Interviewer: A phenylalanine sits among charged residues on a helix of our target, a MerR family transcriptional regulator from Actinomycetota.

The target sequence is: MGEGPATAEETFQIGEVAERVGLSLRTIRHYDEVALVEPSARSAGGFRLYTGRDIDRLAFVKQLKPLDFRIEEMRDLLGTLDQLASTDDPELISSLGDHLEGFVLLAQQRCEALQDQLTIAERVAAALRAELRRARTAST

The starting antibody Fv is: VH: QVQLVQSGAEVKKPGASVKVSCKASGYNVTGYEYHWVRQAPGQGLEWMGRIYFARGNTKYAPRLQDRVTMTRDTSTSTVYMELSSLRSEDTAVYYCAREYFFTIDYWGQGTTVTVSS VL: DVVMTQSPLSLPVTLGQPASISCKSSQSPVEVEGGTAPNWFQQRPGQSPRRLIYWTDIRSSGVPDRFSGSGSGTDFTLKISRVEAEDVGVYYCMQGTEEQYTFGQGTRLEIK

A model of the two together, with the target as the first chain:
Amino acid sequence: MGEGPATAEETFQIGEVAERVGLSLRTIRHYDEVALVEPSARSAGGFRLYTGRDIDRLAFVKQLKPLDFRIEEMRDLLGTLDQLASTDDPELISSLGDHLEGFVLLAQQRCEALQDQLTIAERVAAALRAELRRARTAST
Amino acid sequence: QVQLVQSGAEVKKPGASVKVSCKASGYNVTGYEYHWVRQAPGQGLEWMGRIYFARGNTKYAPRLQDRVTMTRDTSTSTVYMELSSLRSEDTAVYYCAREYFFTIDYWGQGTTVTVSS
Amino acid sequence: DVVMTQSPLSLPVTLGQPASISCKSSQSPVEVEGGTAPNWFQQRPGQSPRRLIYWTDIRSSGVPDRFSGSGSGTDFTLKISRVEAEDVGVYYCMQGTEEQYTFGQGTRLEIK
């Protein structure tokens, strides 16, 4: 017995979505505007209505933020994952797998860049501690 | 609404097999992976395996791989778990659960399987 | 093989007081093939499990804000800031790998 309106999926407005996922309202609106993660529905008043599944997509996109993917890259990745999840065509699976491998390599390169940034940040932190020690000694 | 509705309780004798069904509704079932998890009386959760609905490929828990088979029926949006050579320690509640974007988000109501002489 | 170890296994709590449940993985998600960030599930008496927290710290829909998750490396925590009567049940952490998914032993939360 599948009555759509009577069993309608629970939906959430953008404010609650932002609080749960830890993304700003502006970011979530932007992701809708660029068709990265769209709300499943809109209210009669035009408010964005997100389902639990929409929120889970936003949560995944949030995990990509440290990797500094561009919007186009994130859209391409989500589309690739969606197709891999829904196809049993061996030729398509092979080509999508090759495409996904490109994203694995890109993520690895970004991880290396983050490690380099961490090294630089640690050197700065150490220099600041040394300056603090010198300041305390000089004032004595 | 996302629903995972499992088949009813079963009583089996040792050495028999059981096949539990899990019918998915309220969404496009092909974009998801499905897990089977069991819970013996008074015990914790034990992962049994998973099936990718669109492709039908499976991965089974090593301890169970010789006795468990998971299948799906695309025409009815249903996944199945079959456990053979039943023993009394297989008495448990058997759950199906859906995976979306690397997390299990919904669980079925559970199916009680009792193995007794 | 990943082993998830929860502590405590039994957690009596006075209503309104905080509760904290630890989950320690034998291997970090980033060190295993196909490793996933921990999920936390709640199982109320006589019910199916339900997802509470995923991606380490994101609350599922319908989960009150008194629940929070945190952690990194091999150490993960579920906190309840003020325990209510409806929180009675068993709490499980879970981590997946390419080979299998592994649950912690469960933590039974009771009101004392």

How should we read its variants?

Designer: Every structure and binding outcome here is a computer prediction, with nothing measured. Numbering runs sequentially along each chain, without an antibody scheme, and that phenylalanine is target F60. Each variant is compared with the working design, the best so far.

Interviewer: Heavy-chain G31 grazes target A85 and S86. Would G31H make predicted binding worse or better?

Designer: Far worse, so glycine stays. The variant has no reliable bound arrangement. There may be too little room for a histidine ring beside that helix end.

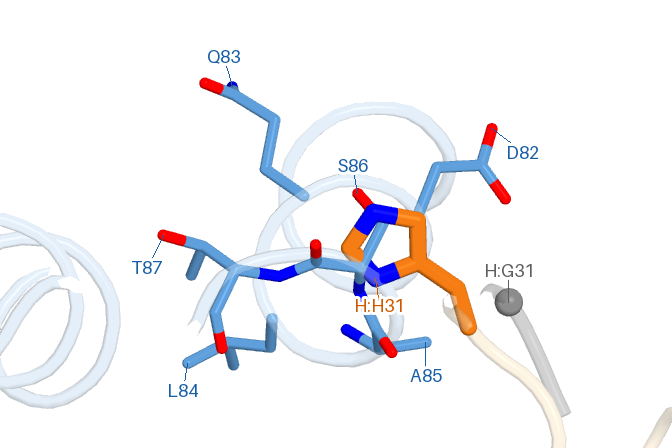
Heavy-chain G31H laid onto the earlier pose near target A85 and S86, with the old side chain gray, the new orange and target residues blue. Throughout, dashed lines are the polar contacts of just the one model drawn; a bond that most other predictions lack is treated as absent in the text.

Interviewer: Heavy-chain T103 has no consistent contact with the target. Would T103N make the binder better?

Designer: Probably, yes, and it joins the working design. Asparagine makes no steady contact either, though light-chain W55 gains packing on target A59 while heavy-chain Q1 loses its packing on target T7. The benefit may be indirect, through the shape of CDR-H3.

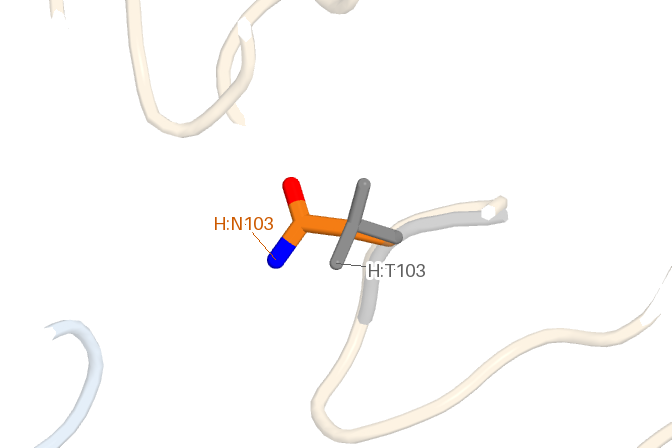
Heavy-chain T103N, with no target residue close enough to draw.

Interviewer: Light-chain W55, in CDR-L2, now rests against target A59, F60 and Q63. Is W55Q predicted to be an improvement?

Designer: No, a large step backward, with no convincing placement on the target. Glutamine probably cannot replace the broad ring covering that partly nonpolar helix face.

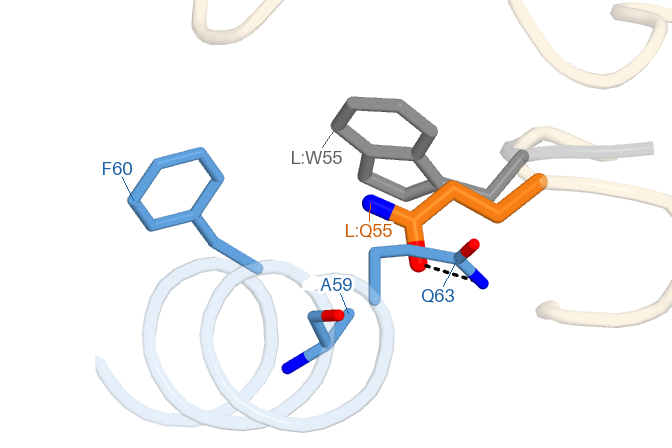
Light-chain W55Q beside target A59, F60 and Q63.

Interviewer: Heavy-chain Y100, in CDR-H3, lies against target R53, D56 and R57, hydrogen-bonding to both arginines. Is Y100E expected to bind worse than the working design?

Designer: Yes, far worse, and no dependable complex emerges. Glutamate might seem suited to arginines, but it likely sacrifices the ring's packing while bringing negative charge near target D56.

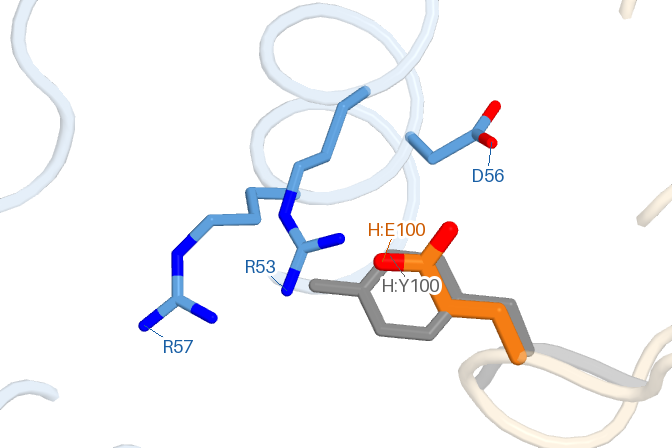
Heavy-chain Y100E beside target R53, D56 and R57.

Interviewer: Heavy-chain F102 leans on target F60. Does F102Y compromise predicted binding?

Designer: Yes, severely. Tyrosine still meets target F60, but packing is lost between heavy-chain A54 and target S86, and between heavy-chain F101 and target L81. Accommodating the added hydroxyl may shift the heavy chain.

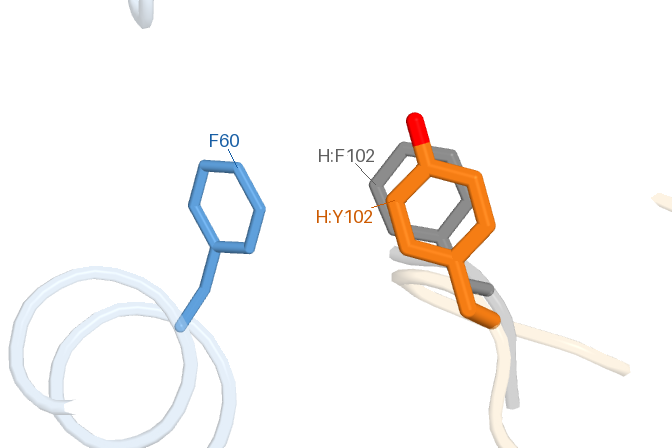
Heavy-chain F102Y beside target F60.

Interviewer: Light-chain Y54, a framework residue, hydrogen-bonds to target D56 and packs against it and target A59. Would Y54K make modelled binding worse or better?

Designer: Much worse, leaving the binding geometry uncertain. Lysine could pair with aspartate, but a flexible chain is probably a poor substitute for a ring that both packs and positions a hydroxyl.

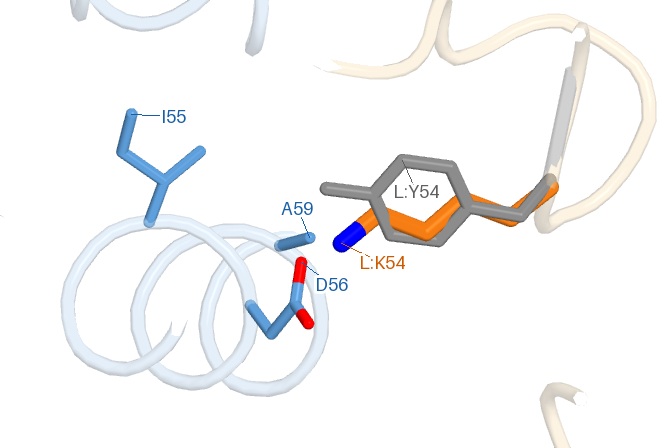
Light-chain Y54K laid onto the earlier pose near target I55, D56 and A59.

Interviewer: Heavy-chain Y52, in CDR-H2, only brushes target L84 and A85. Would Y52I make the binder better?

Designer: Probably, yes, so it is carried forward with heavy-chain T103N. Isoleucine has no steady target contact. Elsewhere, light-chain V63 gains a backbone hydrogen bond to target R20, although light-chain R59 also comes near that like-charged arginine. These mixed, distant changes don't clearly explain the gain.

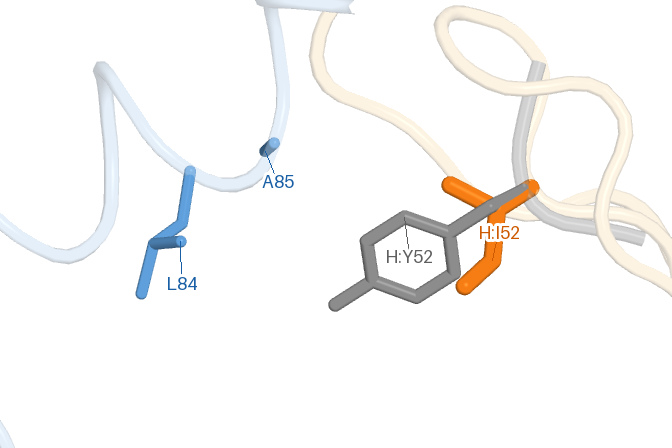
Heavy-chain Y52I near target L84 and A85.

Interviewer: Heavy-chain R55 hydrogen-bonds to the backbone of target L84 and lies against target I93. Is R55G predicted to improve on the working design?

Designer: No, it is a step backward. Glycine only skims target T87 and D88, and the bond from light-chain V63 to target R20 disappears. Arginine's reach probably helps secure this edge of the interface.

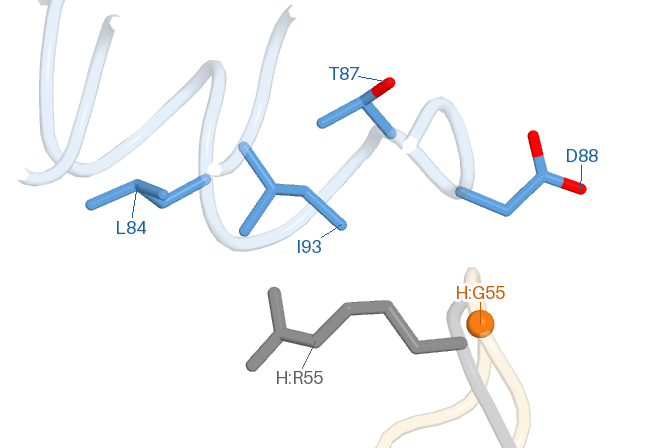
Heavy-chain R55G near target L84, T87, D88 and I93.

Interviewer: Light-chain Y54 still bonds to target D56 and touches target A59. Is the Y54R variant worse in predicted binding?

Designer: Yes, far worse, even though arginine forms a salt bridge with target D56. Together with the lysine result, this suggests that complementary charge cannot make up for tyrosine's shape and packing.

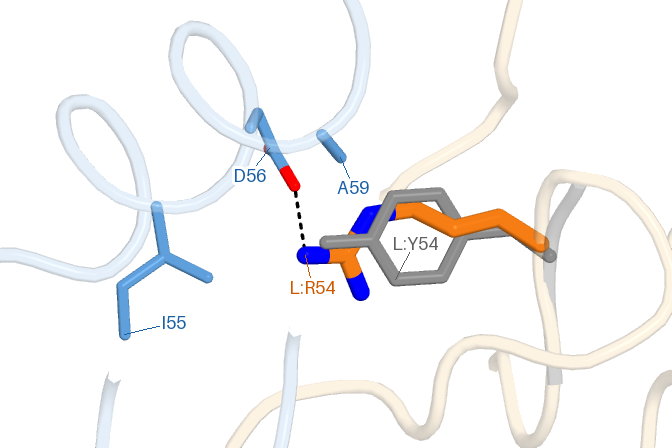
Light-chain Y54R beside target I55, D56 and A59.

Interviewer: Heavy-chain Y100 retains its contacts with target R53, D56 and R57. With heavy-chain Y52I now present, does Y100E compromise computed binding?

Designer: Yes, again severely. Here glutamate sits near target D56, which supports the idea of charge repulsion. Heavy-chain R55 also loses its bond to target L84, heavy-chain F101 its packing on target L81, and light-chain R59 its salt bridge with target E19.

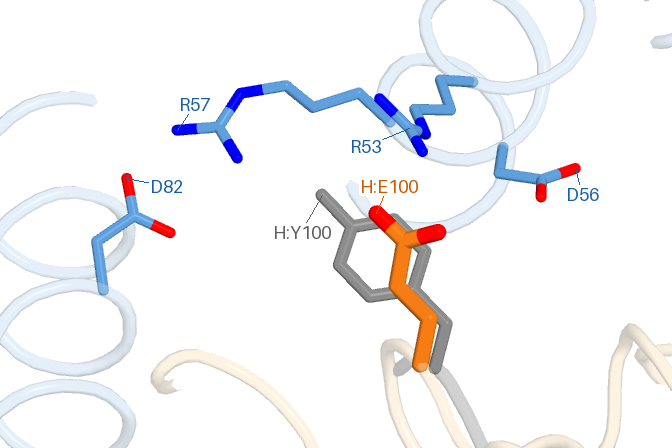
Heavy-chain Y100E among target R53, D56, R57 and D82.

Interviewer: Heavy-chain A54, in CDR-H2, nestles against target S86 and T87. Would A54N make predicted binding worse or better?

Designer: Worse. Asparagine keeps touching target S86 and adds a hydrogen bond to its backbone, but no longer packs against target T87. The new bond may not repay the lost fit and the cost of stripping water from an amide.

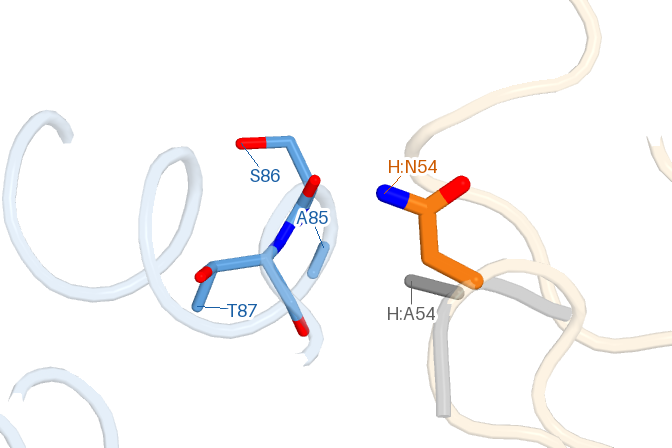
Heavy-chain A54N beside target A85, S86 and T87.

Interviewer: Heavy-chain F101, in CDR-H3, contacts target R57, F60, L78 and L81. Would F101L make the binder better?

Designer: Probably, yes, and the working design takes it on. Leucine keeps only the contacts with target R57 and F60, so added packing isn't the explanation. A smaller hydrophobic side chain may sit there with less strain.

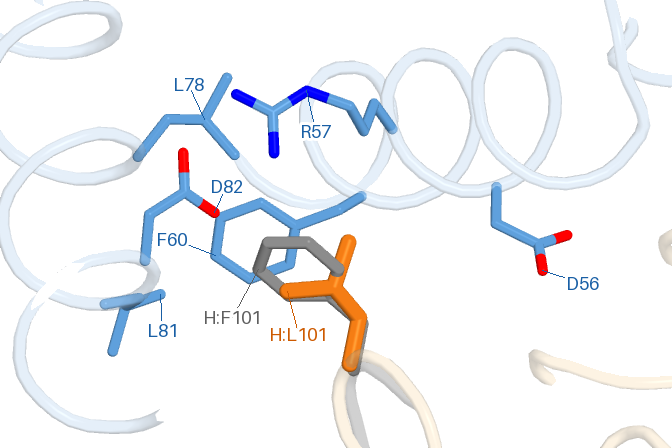
Heavy-chain F101L among target R57, F60, L78 and L81.

Interviewer: Next door, heavy-chain Y100 still engages target R53, D56 and R57. Is Y100G predicted to be an improvement?

Designer: No, a major step backward, with no trustworthy bound structure. Glycine adds no charge, so repulsion cannot be the whole story at this position. Both replacements remove tyrosine's ring and hydroxyl, the likely common cause.

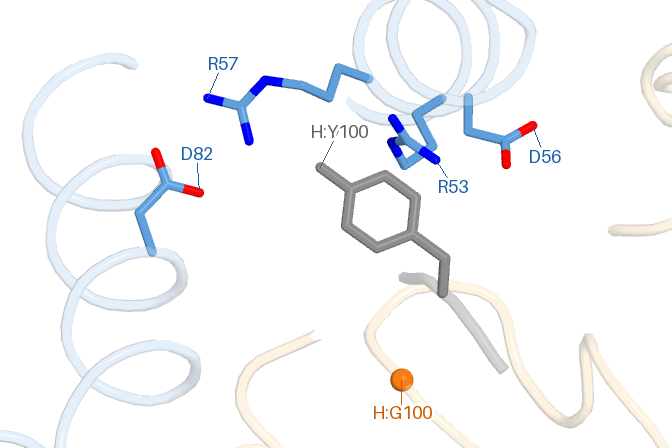
Heavy-chain Y100G near target R53, D56, R57 and D82.

Interviewer: Heavy-chain L101 rests on target R57 and F60. Is L101E expected to bind worse than the working design?

Designer: Yes, far worse, and its position on the target is unresolved. Despite the nearby arginine, this spot appears to need a nonpolar group such as leucine or phenylalanine. Burying a carboxylate there is probably costly.

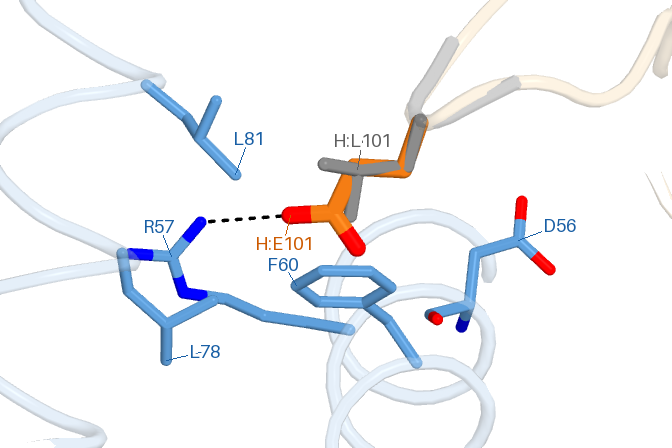
Heavy-chain L101E among target R57, F60, L78 and L81.

Interviewer: Heavy-chain T30, in CDR-H1, makes glancing contact with target S86. Does T30N compromise predicted binding?

Designer: No, it roughly matches the working design. Asparagine packs against target S86, but this peripheral contact seems to add little, and threonine stays.

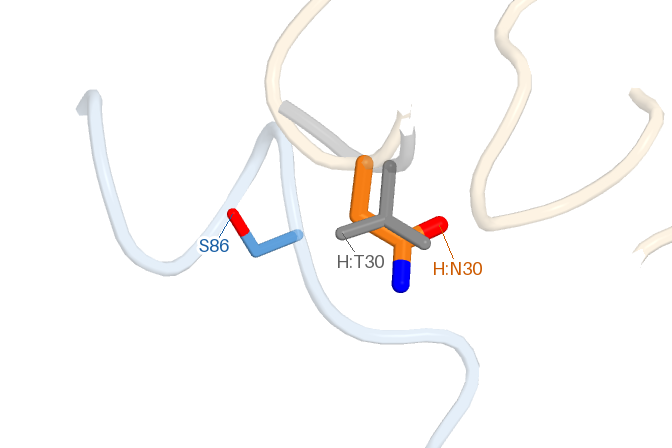
Heavy-chain T30N beside target S86.

Interviewer: Which design comes out best overall?

Designer: The one carrying the heavy-chain substitutions Y52I, F101L and T103N, which is predicted to bind far better than the start, with a confidently modelled interface.

Its sequence is: VH: QVQLVQSGAEVKKPGASVKVSCKASGYNVTGYEYHWVRQAPGQGLEWMGRIIFARGNTKYAPRLQDRVTMTRDTSTSTVYMELSSLRSEDTAVYYCAREYLFNIDYWGQGTTVTVSS VL: DVVMTQSPLSLPVTLGQPASISCKSSQSPVEVEGGTAPNWFQQRPGQSPRRLIYWTDIRSSGVPDRFSGSGSGTDFTLKISRVEAEDVGVYYCMQGTEEQYTFGQGTRLEIK

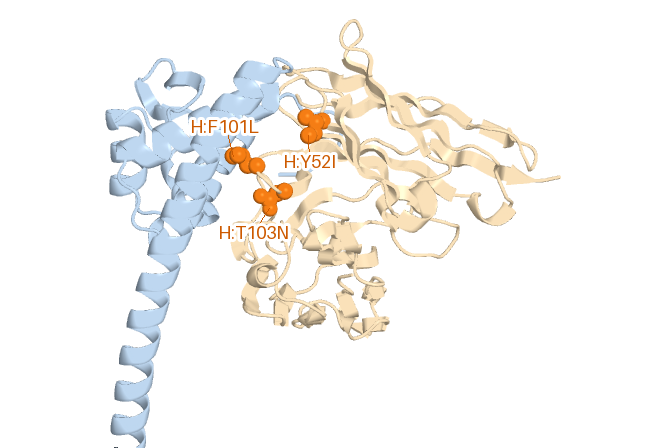
The whole final complex, with the target pale blue, the binder pale orange and side chains that differ from the start as orange spheres.

Interviewer: What does this target want from a binder?

Designer: The predictions favor aromatic and nonpolar packing along the helix bearing target D56 and F60. Tyrosines at heavy-chain 100 and light-chain 54 combine rings with hydrogen bonds over its charged stretch, while light-chain R51 forms a salt bridge with target D56. Light-chain W55 and heavy-chain L101 and F102 surround target F60. Toward target L84 through I93, the preference is for a small alanine at heavy-chain 54 and a long arginine at heavy-chain 55. Isoleucine at heavy-chain 52 and asparagine at heavy-chain 103 are favored without steady contacts of their own.

The predictions argue against trading those tyrosines for charged residues, shrinking heavy-chain 100 or 55 to glycine, adding polarity around target F60, or putting a bulky ring at heavy-chain 31. Here, a new salt bridge or hydrogen bond does not appear to make up for a poorer fit.